Substitutions in a minibinder against a DUF3237 domain-containing protein

The target is a bacterial DUF3237 domain-containing protein.

Target sequence: MKEVLTIRVAITDCLEVKGKSECARMILFDGTCDCEYFKGKVLPGGVDTQKDLAGKETMLSARYILEGQDSEGQNCRIFIENNGQVDKNGQISAIPHIITDSNALSFLENAELKSTVEGIEGGVLVHIFLMS

Starting minibinder sequence: VDAEKRELEALGADPLANIVALFAFGLVSTERLEEYIRRDGVTPEQVERFDRAADRYPDNIRERIKRALRQ

The two are predicted to dock like this:
């Protein structure tokens, strides 16, 4: 597997509703990406929608668009939807899906991808890997 | 837990700052944050750094972290 995107993400707000049996959160964020394949930023509207069910794992659904330049210097956008869950041990299992208008990045569409999240000062790094 | 601590140390990061970021993103539970603080301990310098940067976190998250740190 090869890391193809590394996204630095900063939380800008956390909106929460607690119901009787579940809790929902919308974690709003911005971010930047500066890696071999792409350089750019997260456009307004980046959000991770999370849900806690009583006695169950937290469900995650992050959606965001990056805008920048691909490895050939062409302006482009990348949509990322990352759906998964956090288990009882705190392990994240998430499968990203990518849509892009970049020819150079088109190999990421319909690819087998996995992601991890690493905490850093002031935010997180989202690592996206191409599985082979 | 030990694998995560080793990974944080390999990155040269402040371990408290790292787990707090994961907690703020909903990726680490309150129980796990509290367990980390109890088991591994935190230094006064780490707490001071968090306090100075606390406004970067949403209010409800910041207060939960502060409560855990006062254990």
């Amino acid at each position: 597997m090869k890391e193809v995107l590394t996204i630095r993400v900063a939380i800008t707000d956390c909106l929460e509703v607690k119901g009787k049996s579940e809790c929902a959160r919308m974690i709003l964020f911005d971010g930047t990406c500066d890696c071999e394949y792409f350089k750019g930023k997260v456009l307004p509207g980046g959000v991770d929608t999370q849900k806690d069910l009583a006695g169950k794992e937290t469900m995650l659904s992050a959606r965001y668009i990056l805008e920048g330049q691909d490895s050939e210097g062409q302006n482009c956008r990348i949509f990322i939807e990352n759906n998964g869950q956090v288990d009882k041990n705190g392990q994240i299992s998430a499968i990203p899906h990518i849509i892009t208008d970049s020819n150079a990045l088109s190999f990421l569409e319909n690819a087998e991808l996995k992601s991890t999240v690493e905490g850093i000062e002031g935010g997180v790094l989202v690592h996206i890997f191409l599985m082979s | 837990v030990d694998a995560e601590k080793r990974e944080l140390e390999a990155l040269g990061a402040d371990p408290l700052a790292n787990i707090v970021a994961l907690f703020a993103f909903g990726l680490v539970s309150t129980e796990r944050l509290e367990e980390y603080i109890r088991r591994d301990g935190v230094t006064p310098e780490q707490v001071e750094r968090f306090d100075r940067a606390a406004d970067r976190y949403p209010d409800n998250i910041r207060e939960r972290i502060k409560r855990a740190l006062r254990q």

All structures and outcomes described here are computed predictions, and none has been checked by experiment.

Round 1 introduces A13I, which probably gives a better binder. In the starting design, A13 lies in a binder loop and makes no consistent contact with the target. The isoleucine reaches target E118 and I120, which suggests that a larger nonpolar side chain covers surface that a methyl group leaves open. This variant becomes the parent, the best design so far and the basis for the next substitution.

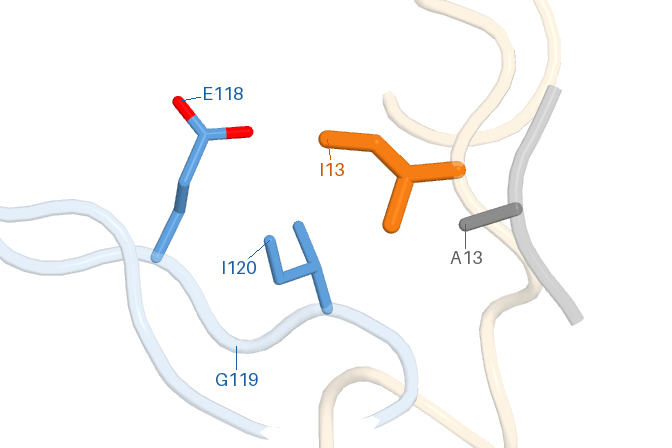
A13I with target E118, G119 and I120; the old side chain is gray, the new one orange and the target residues blue. The close-ups each come from a single predicted structure, whose polar contacts are dashed; some don't hold up in repeat predictions, and the text doesn't count them.

With R32V in round 2, predicted affinity worsens sharply. R32, in binder helix 3, only grazes target N89 and G90, yet the valine variant cannot be placed on the target with confidence. Such light contacts do not explain so large a loss, although the poor helix-forming tendency of valine may contribute. The parent keeps R32.

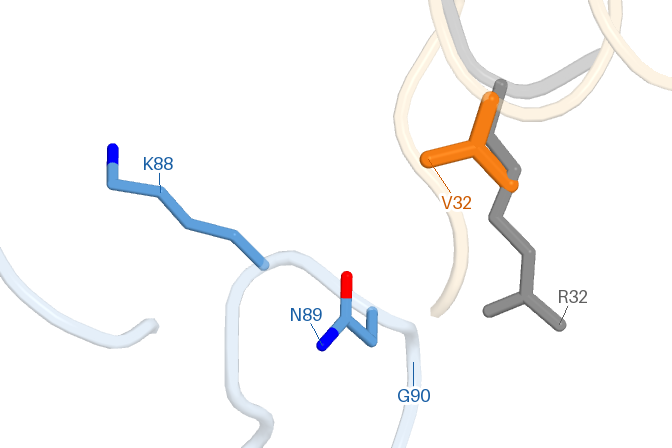
R32V with target K88, N89 and G90.

Round 3 examines I61M, which is predicted to reduce binding. I61 in binder helix 5 rests against target C14, whereas the methionine variant yields no reliable complex. Both residues are hydrophobic, so the difference may lie in shape, with the compact, branched isoleucine fitting better than a longer, flexible chain. I61 stays.

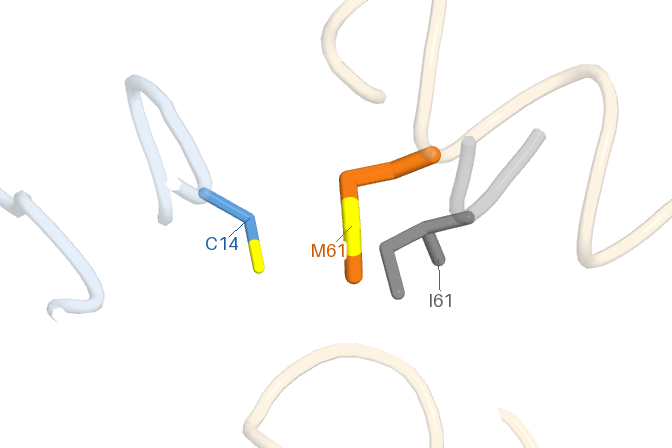
I61M with target C14.

In round 4, R32W amounts to a large loss for modelled binding and is rejected. The arginine's light contact with target N89 and G90 gives way to an uncertain binding mode. Since a small and a large hydrophobic residue both fare badly, the position may need the charge or flexible reach of arginine.

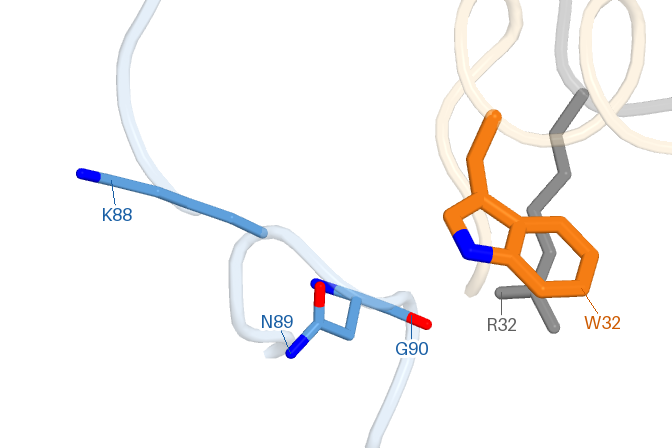
R32W with target K88, N89 and G90.

The A24E variant of round 5 is dropped, as it is expected to bind far worse. A24 in binder helix 2 lies just within reach of target I11 and I27, and no dependable complex emerges with glutamate. A likely reason is that a larger, charged side chain must shed water beside two isoleucines that offer it no polar partner.

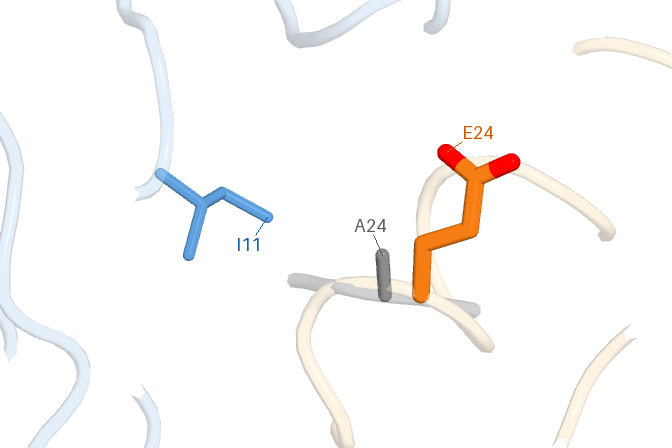
A24E with target I11.

Round 6 introduces F25R, which probably gives a much worse binder. F25 in binder helix 2 nestles among target V9, A10, I11, I27, G123 and V124, and its backbone forms a hydrogen bond to target Q50. The arginine variant has no well-defined placement, presumably because this largely nonpolar pocket suits an aromatic ring and poorly accommodates a charge. The parent is unchanged.

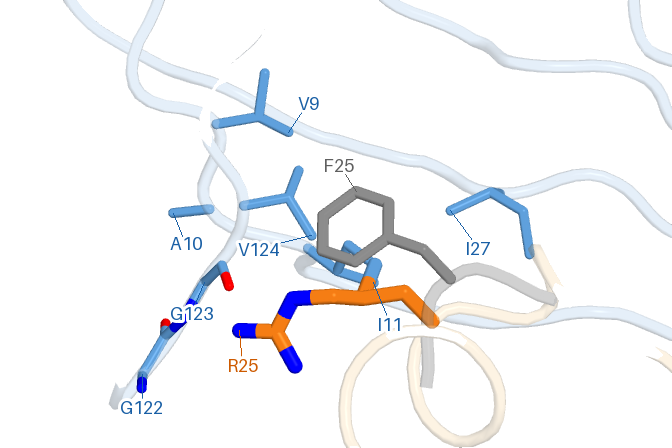
F25R with target V9, A10, I11, I27, G122, G123 and V124.

With A21G in round 7, predicted affinity improves. A21 in binder helix 2 sits against target G119, while glycine only brushes target G119, I120, G123 and V124. Elsewhere, binder L22 gains contact with target V117, binder F25 exchanges target A10 and G123 for D48, and binder Y57 forms a hydrogen bond to the backbone of target G122. Binder N18 loses its packing against target G119. Glycine usually destabilizes a helix, but removing the methyl group may let this one settle more favorably against the target. A21G is carried forward.

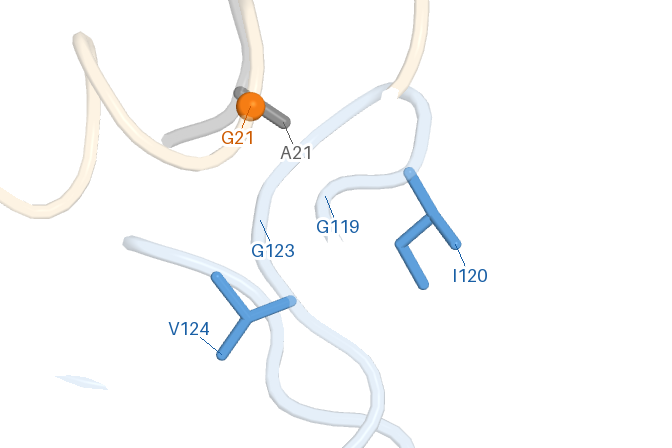
A21G with target G119, I120, G123 and V124.

Round 8 examines D59P, which is predicted to enhance binding. Neither residue makes a lasting contact with the target, so the contacts do not account for the gain. Position 59 begins binder helix 5, where proline is often well tolerated, and its rigid ring may steady the preceding loop that carries Y57 and P58. D59P joins the parent.

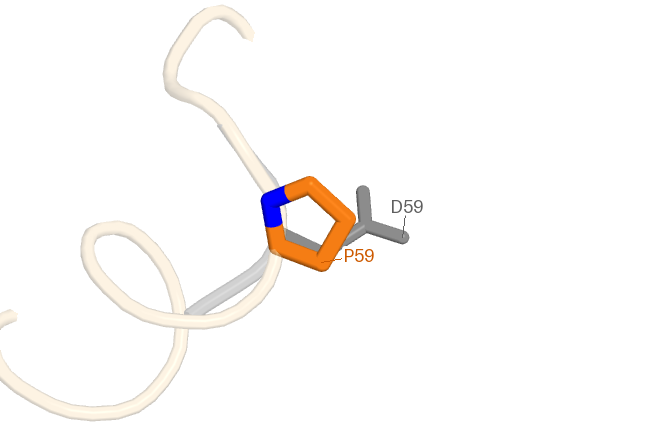
D59P, with no target residue near enough to be drawn.

In round 9, the reversion G21A is a loss for modelled binding. Alanine again presses on target G119, as does binder N18, but binder L22 loses target V117 and E118, and binder Y57 loses its hydrogen bond to target G122. This largely mirrors round 7 and supports the inference that even a methyl group here keeps other residues from their best contacts. G21 is retained.

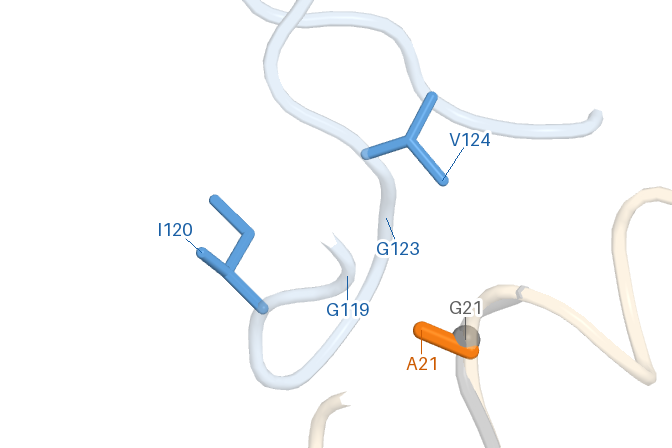
G21A with target G119, I120, G123 and V124.

The N60R variant of round 10 shows neither gain nor loss in predicted binding. N60 in binder helix 5 forms a hydrogen bond to the backbone of target C14, whereas arginine makes a salt bridge with target D13 and lies against L15. Binder N18, R56 and Y57 also gain contacts with target G119, E121 and I120, respectively. These additions may merely offset the lost hydrogen bond and the cost of ordering a long side chain. The parent keeps N60.

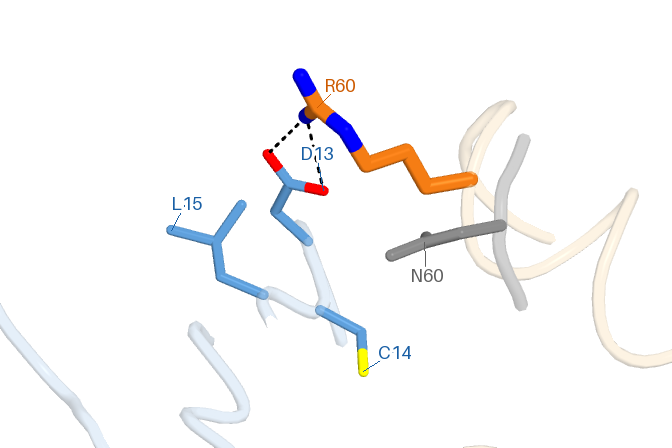
N60R with target D13, C14 and L15.

Round 11 introduces G26I, which probably gives a far weaker binder. G26 lies in the loop after binder helix 2, in glancing contact with target R25 and Q50, and the isoleucine variant cannot be positioned reliably. The turn may require backbone angles that favor glycine, or there may be no room for a branched side chain. G26 stays.

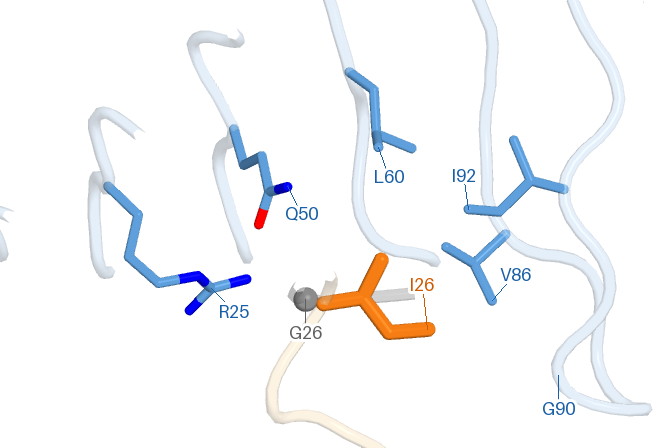
G26I with target R25, Q50, L60, V86, G90 and I92.

When F25R recurs in round 12, predicted affinity again worsens greatly. In this parent, the phenyl ring contacts target V9, I11, I27, F29, D48 and V124, and arginine once more leaves the complex uncertain. Target D48 could in principle pair with a positive charge, but it apparently cannot compensate for the nonpolar surroundings. The substitution is discarded.

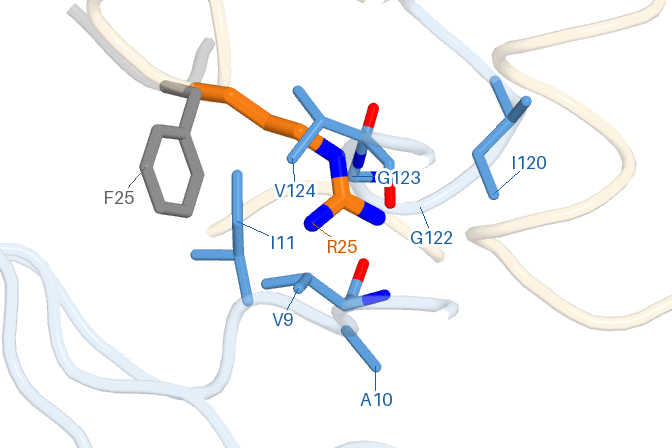
F25R overlaid on the parent's pose, with target V9, A10, I11, I120, G122, G123 and V124.

Round 13 examines F25Y, which is predicted to do little to binding. Tyrosine keeps the contacts with target I11, I27, D48, Q50 and V124 and adds a hydrogen bond to D48, but loses V9 and F29. Binder G26, L27 and R49 gain contacts with target R25, V86 and E121, respectively, while binder L22 loses target E118. The pocket appears to accept either ring, with the hydroxyl trading nonpolar packing for a polar bond. F25 remains in the parent.

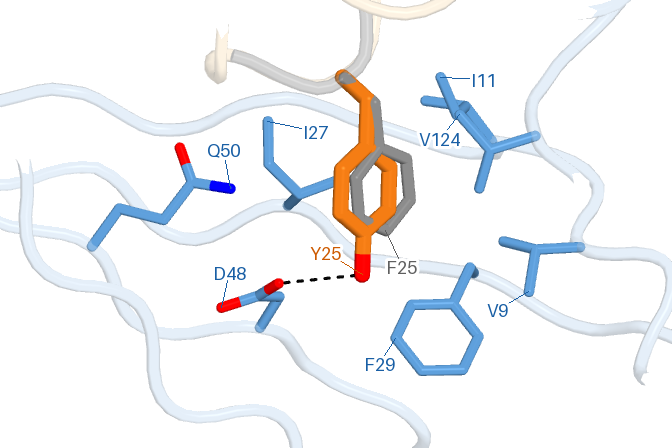
F25Y with target V9, I11, I27, F29, D48, Q50 and V124.

In round 14, T30E is a gain for modelled binding. Neither side chain at this site in binder helix 3 engages the target consistently. Elsewhere, the backbone of binder G26 forms a hydrogen bond to target R25, binder L27 exchanges target L60 for V86, and binder A53 meets target E121, while binder N60 loses its bond to target C14. The effect seems indirect, perhaps because glutamate is a better helix former and its negative charge suits the first turn of a helix. T30E is carried forward.

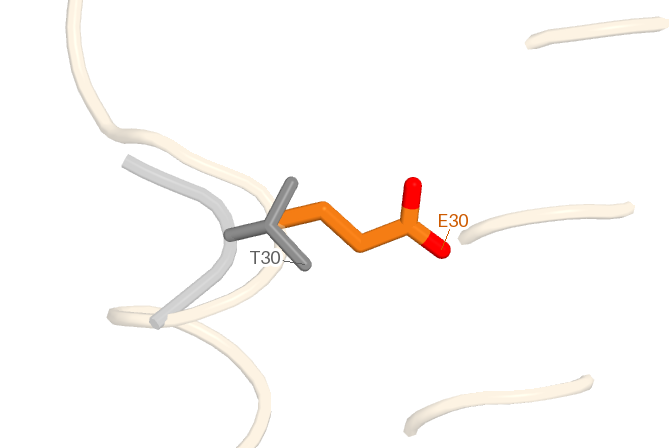
T30E, with no target residue near enough to be drawn.

The R56E variant of round 15 is dropped, with far worse predicted binding. R56 in binder helix 4 lies along target E121 and forms a salt bridge with it, whereas glutamate holds no stable contact. The size of the loss probably reflects both the broken ion pair and repulsion between two acidic side chains.

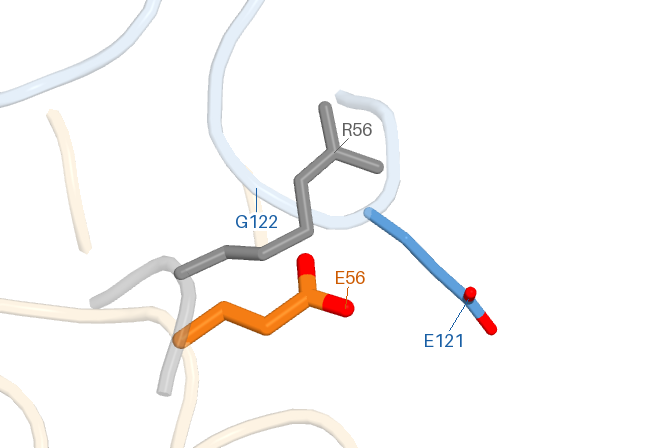
R56E with target E121 and G122.

Round 16 introduces E4L, probably a neutral change. E4 in binder helix 1 only skims target Q91, and leucine makes no persistent contact. Binder L27 returns from target V86 to L60, and binder G26 loses its bond to target R25. Position 4 appears too peripheral for this exchange to matter, and the parent keeps E4.

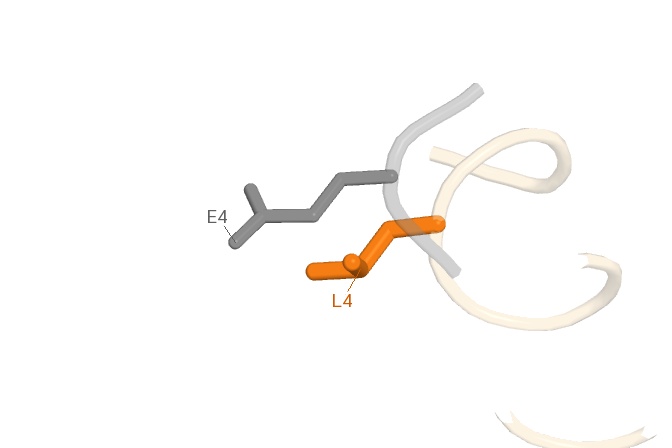
E4L with the parent overlaid on the variant's pose and no target residue near enough to be drawn.

With F25R in round 17, predicted affinity worsens steeply. The parent's ring still sits among target V9, I11, I27, F29, D48 and V124, and arginine again gives no trustworthy complex. The gains made elsewhere evidently do not replace this aromatic anchor, and F25 is kept.

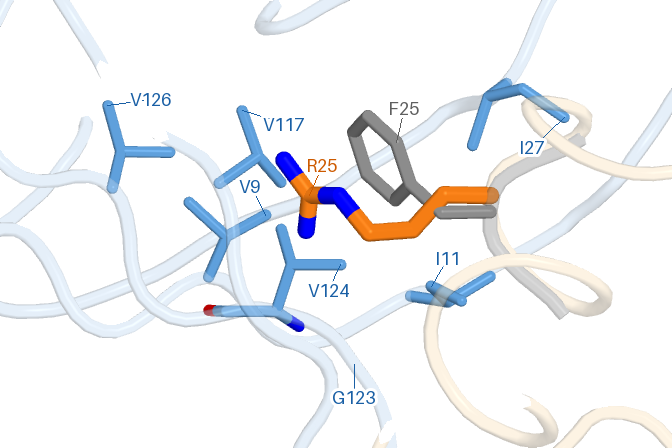
F25R overlaid on the parent's pose, with target V9, I11, I27, V117, G123, V124 and V126.

Round 18 examines P58W, which is predicted to leave binding about the same. P58, in a binder loop, rests on target I11, T12 and D13, while tryptophan lies against target E121 and G122. Binder A17, L27 and R49 gain contacts with target I120, L60 and E121, respectively. However, binder R56 loses its packing and salt bridge with target E121, and binder Y57 loses its bond to target G122. The large ring seems to exchange one set of interactions for another of similar value, and it is not adopted.

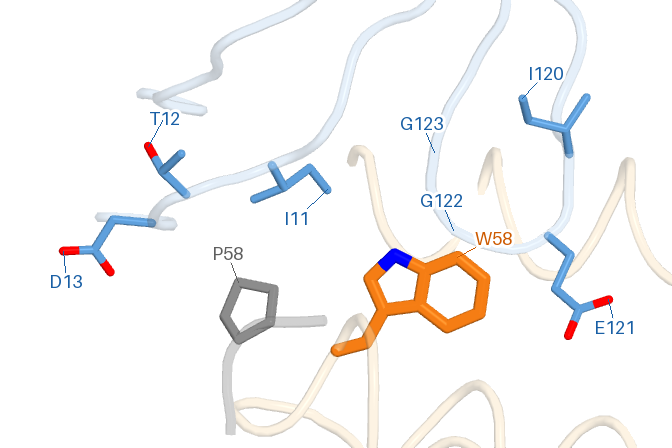
P58W with target I11, T12, D13 and I120 to G123.

The best design overall is the parent established in round 14, A13I+A21G+T30E+D59P. It is predicted to bind far better than the starting design, and its interface is modelled with confidence.

Final sequence: VDAEKRELEALGIDPLANIVGLFAFGLVSEERLEEYIRRDGVTPEQVERFDRAADRYPPNIRERIKRALRQ

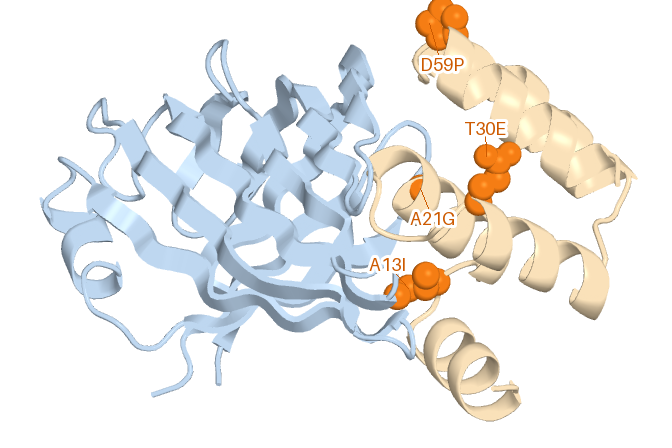
The final complex, with the target in pale blue, the binder in pale orange and the side chains changed by A13I+A21G+T30E+D59P as orange spheres.

Taken together, the predictions favor a binder that places an aromatic ring, phenylalanine or tyrosine, at position 25 in the pocket around target I11, I27 and V124. Binder L22 and L27 extend this nonpolar contact over target I92 and V117, although neither is varied. Close to the anchor, small residues are preferred: glycine at binder positions 21 and 26, and alanine over glutamate at 24. Farther out, the models favor binder R56 opposite target E121, isoleucine at binder position 13 beside target E118, and isoleucine at binder position 61 against target C14. Binder E30 and P59 appear to help indirectly, possibly by steadying the starts of their helices.

The predictions argue against arginine at binder position 25, an acidic residue at 24 or 56, added bulk at 21 or 26, methionine at 61 and hydrophobic replacements for R32. New interactions that displace existing ones, as with N60R, F25Y and P58W, bring no expected gain in binding.